The starting design is a nanobody modelled against DivK, a polar-differentiation response regulator from Lignipirellula cremea. The target sequence may cover just one domain of the protein.

Target: MPKILLIEDNESNRDLITRYLELFEYEVATATNGWEGLKRIQEEHAGIDLVLMDMNLPELDGWEVARRVKAEEATRGLPIIALTAHAMVGDRERALAAGCDDYATKPIDFPILFSKMESLQSKASI

Starting nanobody: QVQLQESGGGLVQAGGSLRLSCAASGTDAIVLMDGWYRQAPGKQREWVAGIRMLGLTRYADFVKGRFTISRDNAKNTVFLQMNSLKPEDTAVYYCNRIIWRDNEIESPWGKGTQVTVSS

Residues are numbered sequentially along each chain, without an antibody scheme. The nanobody sits on a mostly helical surface, with CDR1 over the target's F24, P111 and F114. CDR2 points backbone hydrogen bonds at the target's E118, CDR3 rests on its Y20, L23, F110 and P111, and framework residue Y37 hydrogen-bonds to its E25.

All structures and binding effects here are computed, not measured, and may be mistaken. Each mutant is built on and compared with the baseline, the best design so far.

## Mutant 1: L54Y

In the nanobody's CDR2, L54 lies against the target's S115 and E118, and its backbone hydrogen-bonds to E118. Tyrosine here is predicted to diminish binding sharply, so the starting design remains the baseline.

The mutant has no reliable docked model. The tyrosine's hydroxyl might be awkward to accommodate, but there are no contacts to check that against.

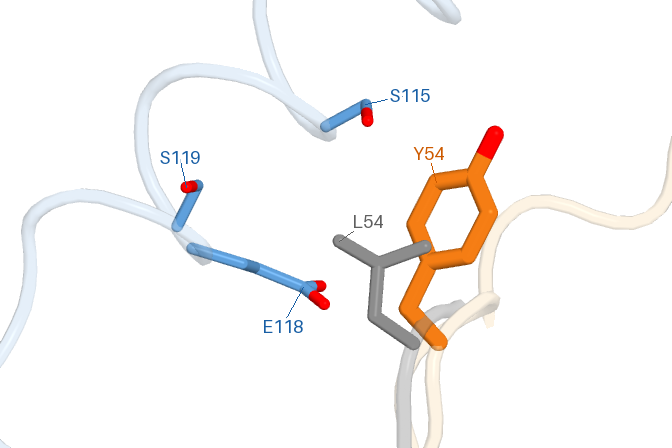
L54Y beside the target's S115, E118 and S119, with the old side chain in gray, the new one in orange and target residues in blue. Each close-up shows one of several predicted models, with close polar atoms joined by dashes; the discussion ignores those that don't recur across predictions.

## Mutant 2: L56M/N103F

L56 in CDR2 meets the target's E118 through both packing and a backbone hydrogen bond, while N103 in CDR3 only grazes the target's Y20. Together, the mutations are predicted to diminish binding, and neither is kept.

The placement of this mutant is uncertain, and the loss cannot be assigned to either change.

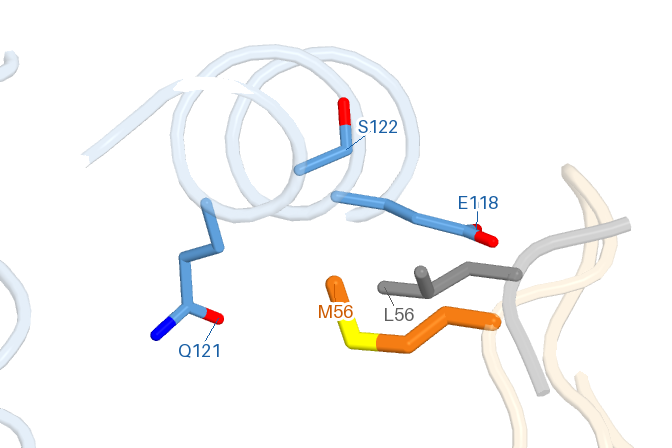
L56M near the target's E118, Q121 and S122.

## Mutant 3: N103T/I105E

Both mutations fall in CDR3, where N103 skims the target's Y20 and I105 rests on its Y20 and L23. The pair is predicted to diminish binding greatly and is dropped.

No dependable pose emerges. A charged glutamate on a hydrophobic patch is a plausible cause, though the threonine may contribute.

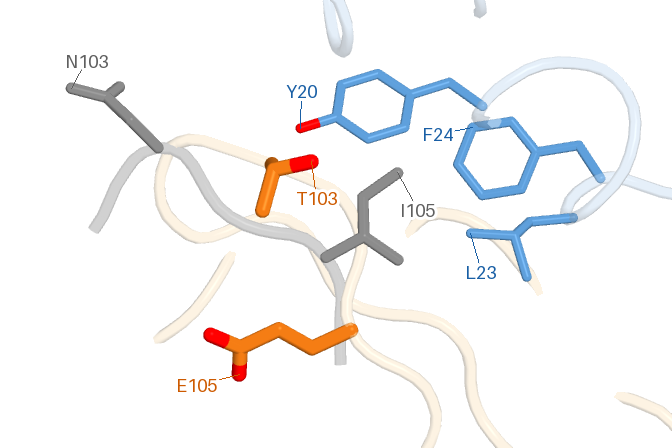
N103T/I105E laid onto the earlier design's pose, with the target's Y20, L23 and F24.

## Mutant 4: L32S

L32 in CDR1 nestles among the target's F24, P111 and F114. With serine in its place, predicted binding is much diminished, and the leucine stays.

The model cannot settle on a placement. A small, polar side chain probably leaves this nonpolar cluster poorly covered.

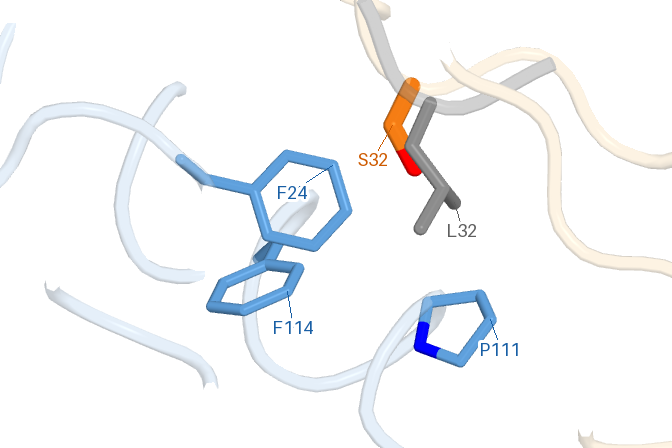
L32S with the target's F24, P111 and F114.

## Mutant 5: M33R

Next door in CDR1, M33 lies across the target's F24 and E25. Arginine is predicted to boost binding, and this mutant becomes the baseline.

R33 keeps the F24 contact and forms a salt bridge with E25. Its long stem likely stands in for methionine, while its charged tip suits the acidic neighbor. Elsewhere, the nanobody's R52 gains a hydrogen bond to the target's Y26, I98 reaches the target's L23, and W100 leaves the target's Y20.

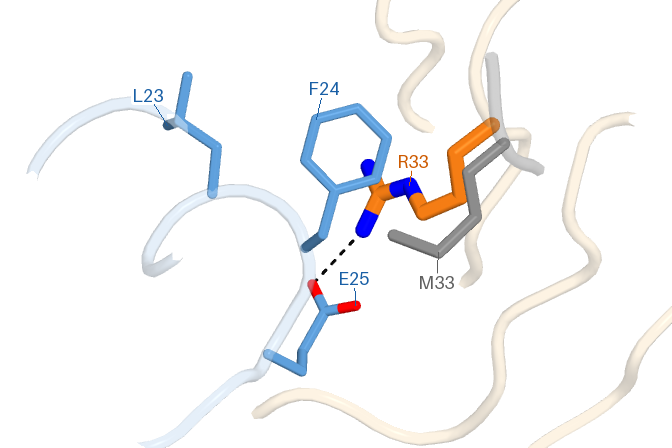
M33R with the target's L23, F24 and E25.

## Mutant 6: W100L

W100 in CDR3 covers the target's F110 and P111. Swapping in leucine is predicted to diminish binding steeply, so tryptophan is retained.

There is no trustworthy pose to inspect. Leucine is hydrophobic too, which suggests that this spot needs the breadth of a flat aromatic ring.

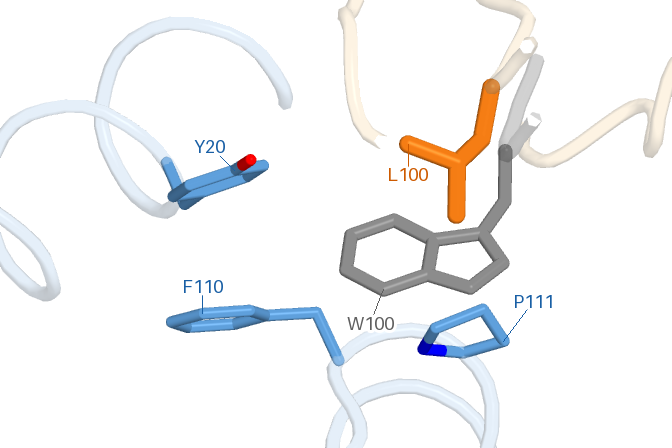
W100L near the target's Y20, F110 and P111.

## Mutant 7: R58Y/I98V

R58 in CDR2 leans on the target's P2, and I98 in CDR3 sits on its L23 and F24. This combination is predicted to boost binding, and both mutations join M33R in the baseline.

Y58 lies against the target's E25 and hydrogen-bonds to it and to the backbone of F24, while V98 keeps the isoleucine's partners. The nanobody's W47 also picks up the target's M1, and R52 bonds to the target's Q121. Tyrosine's mix of ring and hydroxyl may suit this partly polar edge, but neither mutation is tested alone.

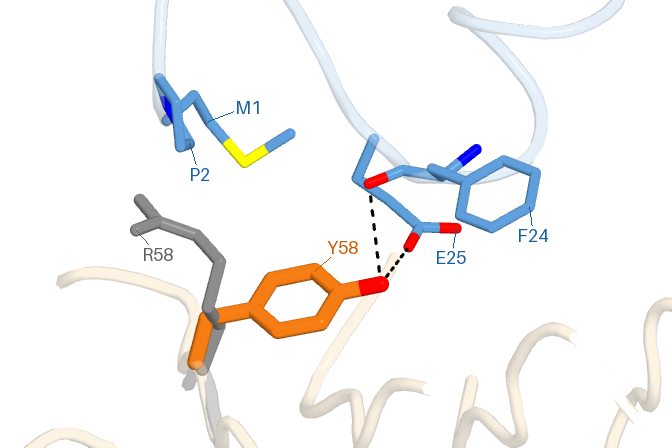
R58Y with the target's M1, P2, F24 and E25.

## Mutant 8: I105N

In the current baseline, the nanobody's I105 contacts the target's Y20 and F114. A large drop in binding is predicted with asparagine, and the baseline is unchanged.

N105 only brushes the target's Y20 and L23, and the nanobody's V98 slips off the target's F24. Taken with the glutamate in mutant 3, this suggests that position 105 needs a nonpolar side chain.

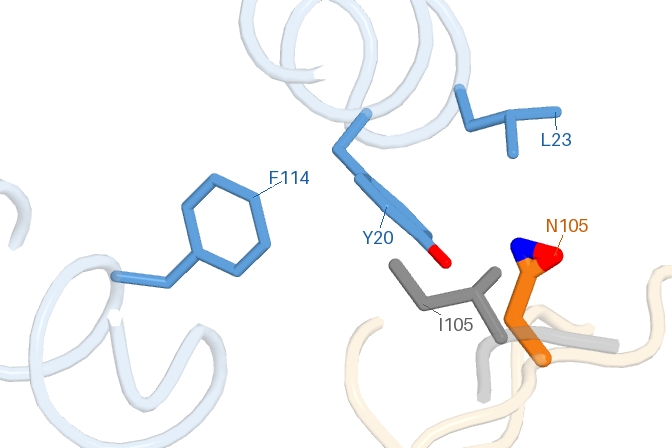
I105N with the target's Y20, L23 and F114.

## Mutant 9: R52L

R52 in CDR2 is well connected. It lies against the target's F24, Y26 and E118, and hydrogen-bonds to Y26, Q121 and the F24 backbone. Leucine is predicted to boost binding substantially, and R52L is carried forward.

L52 keeps only the packing against F24 and E118. Around it, the nanobody's Y37, L56 and Y58 gain contact with the target's E25, Q121 and M1, respectively, while R33 loses its salt bridge. Leucine may fit beside F24 without the cost of burying a charge, letting its neighbors settle in. A residue rich in hydrogen bonds can still be worth replacing.

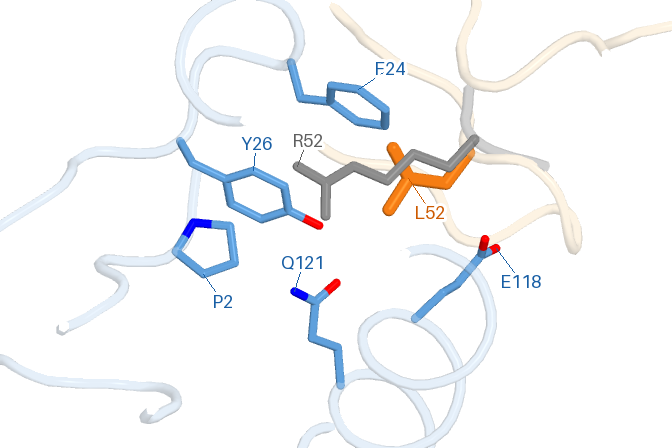
R52L among the target's P2, F24, Y26, E118 and Q121.

## Mutant 10: L54M

The nanobody's L54 now touches the target's E118, through packing and its backbone hydrogen bond. Methionine leaves predicted binding about the same and is not adopted.

M54 preserves those interactions and also reaches the target's S115 and S119. The extra contact seems to add little, perhaps because the backbone does the important work here.

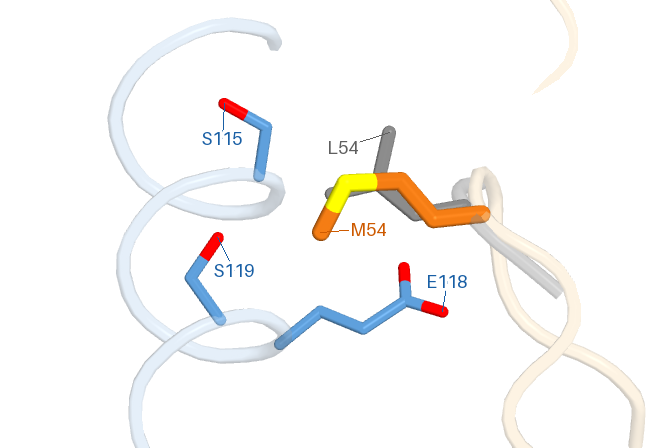
L54M with the target's S115, E118 and S119.

## Mutant 11: L32K

The nanobody's L32 still sits among the target's F24, P111 and F114. Lysine is predicted to diminish binding severely, so the baseline holds.

K32 makes only glancing contact with F24. The nanobody's I30 loses the target's P111, and L52 loses F24. As with serine, the likely trouble is a polar group where the target offers nonpolar rings.

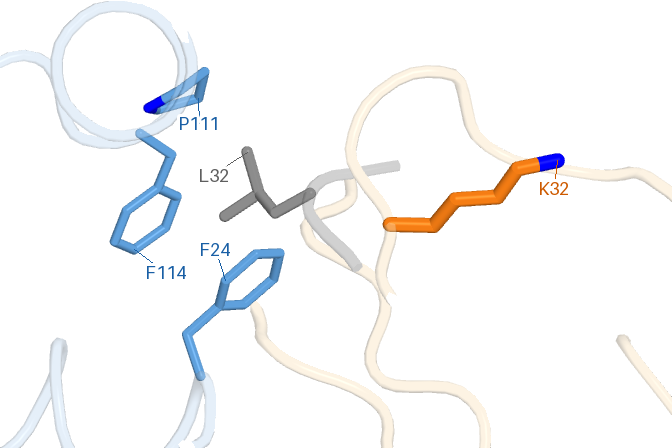
L32K with the target's F24, P111 and F114.

## Mutant 12: L52I

This mutation exchanges the nanobody's L52, which rests on the target's F24 and E118, for its isomer. The change is predicted to diminish binding by a wide margin and is discarded.

I52 touches the same residues, though the nanobody's V98 loses the target's F24. The contacts hardly explain so large an effect. Isoleucine branches closer to the backbone, which may fit this spot poorly.

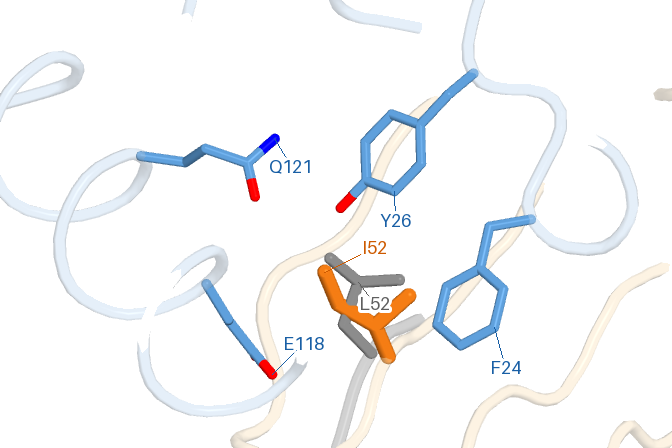
L52I with the target's F24, Y26, E118 and Q121.

## Mutant 13: L54F/S107D

The nanobody's L54 packs and bonds with the target's E118, while S107 in CDR3 is at the fringe of the target's L23. Predicted binding is essentially unchanged with both mutations, and the baseline stays.

F54 keeps the E118 interactions and adds the target's S115, and D107 remains peripheral. The nanobody's Y58 trades the target's M1 and Q121 for F24 and Y26. A ring seems tolerable at position 54, so size alone is unlikely to explain mutant 1, although that mutant had a different baseline.

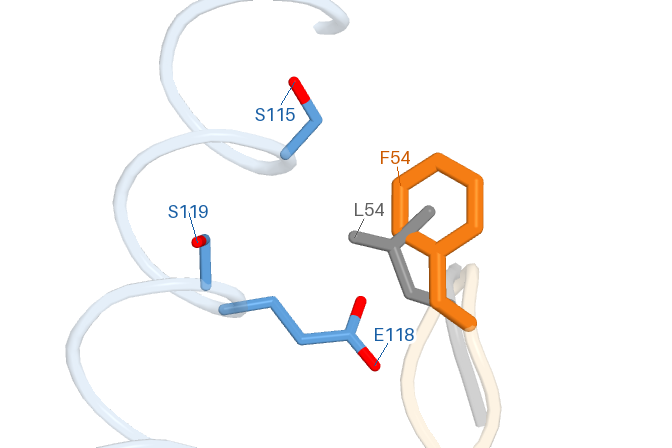
L54F with the target's S115, E118 and S119.

## Mutant 14: R33T

The nanobody's R33 now rests on the target's F24, without its earlier salt bridge. Threonine is predicted to diminish binding heavily, and arginine stays.

T33 still touches F24, while the nanobody's L56 loses the target's Q121. These small shifts do not account for the drop. Arginine's length, or its charge near the target's E25, may matter even without a direct bridge.

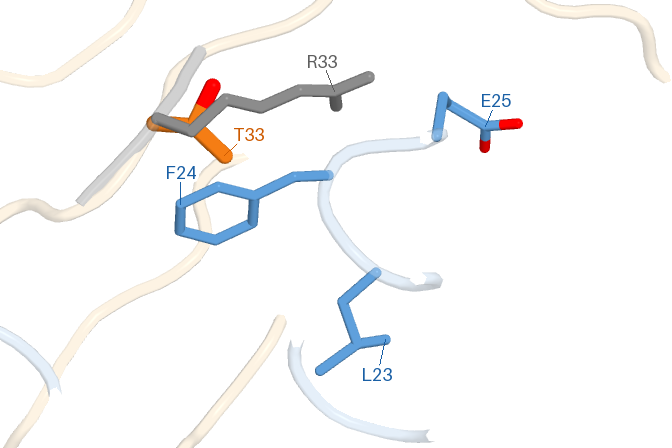
R33T with the target's L23, F24 and E25.

## Mutant 15: L52N/L54R

In CDR2, L52 contacts the target's F24 and E118, and L54 packs and bonds with E118. Replacing both is predicted to diminish binding drastically, and neither change is kept.

The mutant has no convincing pose. Both positions turn polar at once, so this result cannot separate their effects.

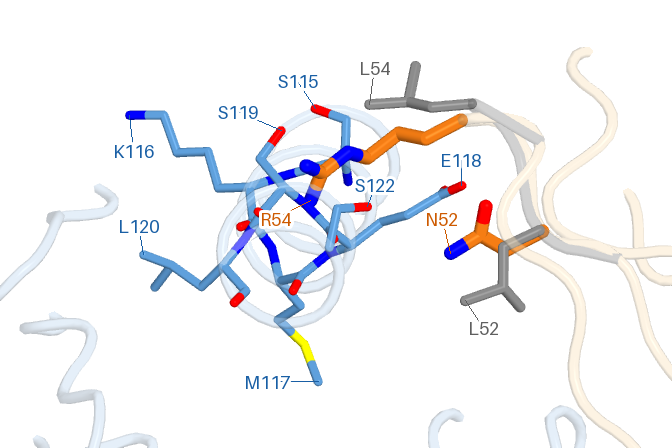
L52N/L54R laid onto the earlier design's pose, with target residues including S115, E118, S119 and S122.

## Mutant 16: L52N

Here only the nanobody's L52 changes, at its site against the target's F24 and E118. Again, predicted binding is greatly diminished, and the baseline stands.

No reliable placement is found. Asparagine alone is enough to cause a large loss, so mutant 15 says little about arginine at position 54. Asparagine branches like leucine, but its polar amide probably suits F24 poorly.

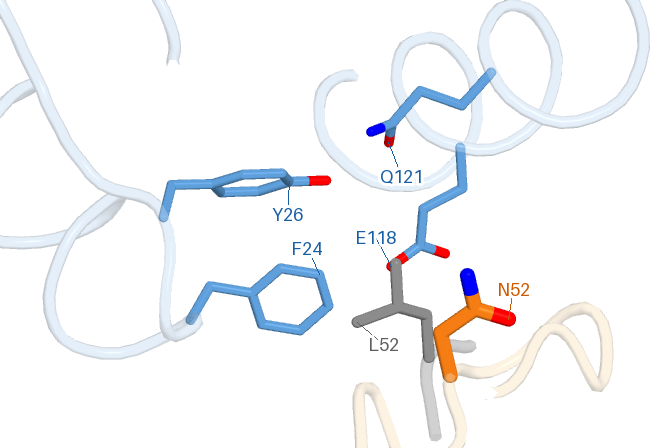
L52N with the target's F24, Y26, E118 and Q121.

## What this target wants

The best design is mutant 9, carrying M33R/R52L/R58Y/I98V. Its interface is modelled with confidence, and it is predicted to bind far better than the start.

Final nanobody: QVQLQESGGGLVQAGGSLRLSCAASGTDAIVLRDGWYRQAPGKQREWVAGILMLGLTYYADFVKGRFTISRDNAKNTVFLQMNSLKPEDTAVYYCNRVIWRDNEIESPWGKGTQVTVSS

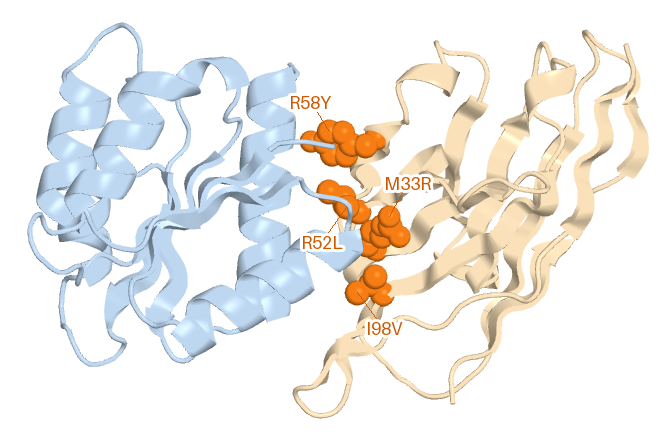
The final complex, with the target in pale blue, the nanobody in pale orange and side chains that differ from the start as orange spheres.

The predictions favor nonpolar cover for the target's Y20, L23, F24, F110, P111 and F114. On the nanobody, that means leucine at 32, tryptophan at 100 and isoleucine at 105. Position 52 is especially selective, with leucine well ahead of arginine, isoleucine and asparagine.

At the polar edges, the models prefer arginine at the nanobody's position 33. They also favor tyrosine at 58, which ends up against the target's M1, P2 and Q121, though it is tested only together with valine at 98. The nanobody's backbone from 53 to 56 holds the target's E118, and position 54 appears to accept leucine, methionine or phenylalanine.

The changes to avoid, by these predictions, are polar or charged residues at nanobody positions 32, 52 and 105, shrinking W100 or R33, and probably tyrosine at 54. Covering the hydrophobic patch with well-shaped side chains appears to matter more than adding contacts around it.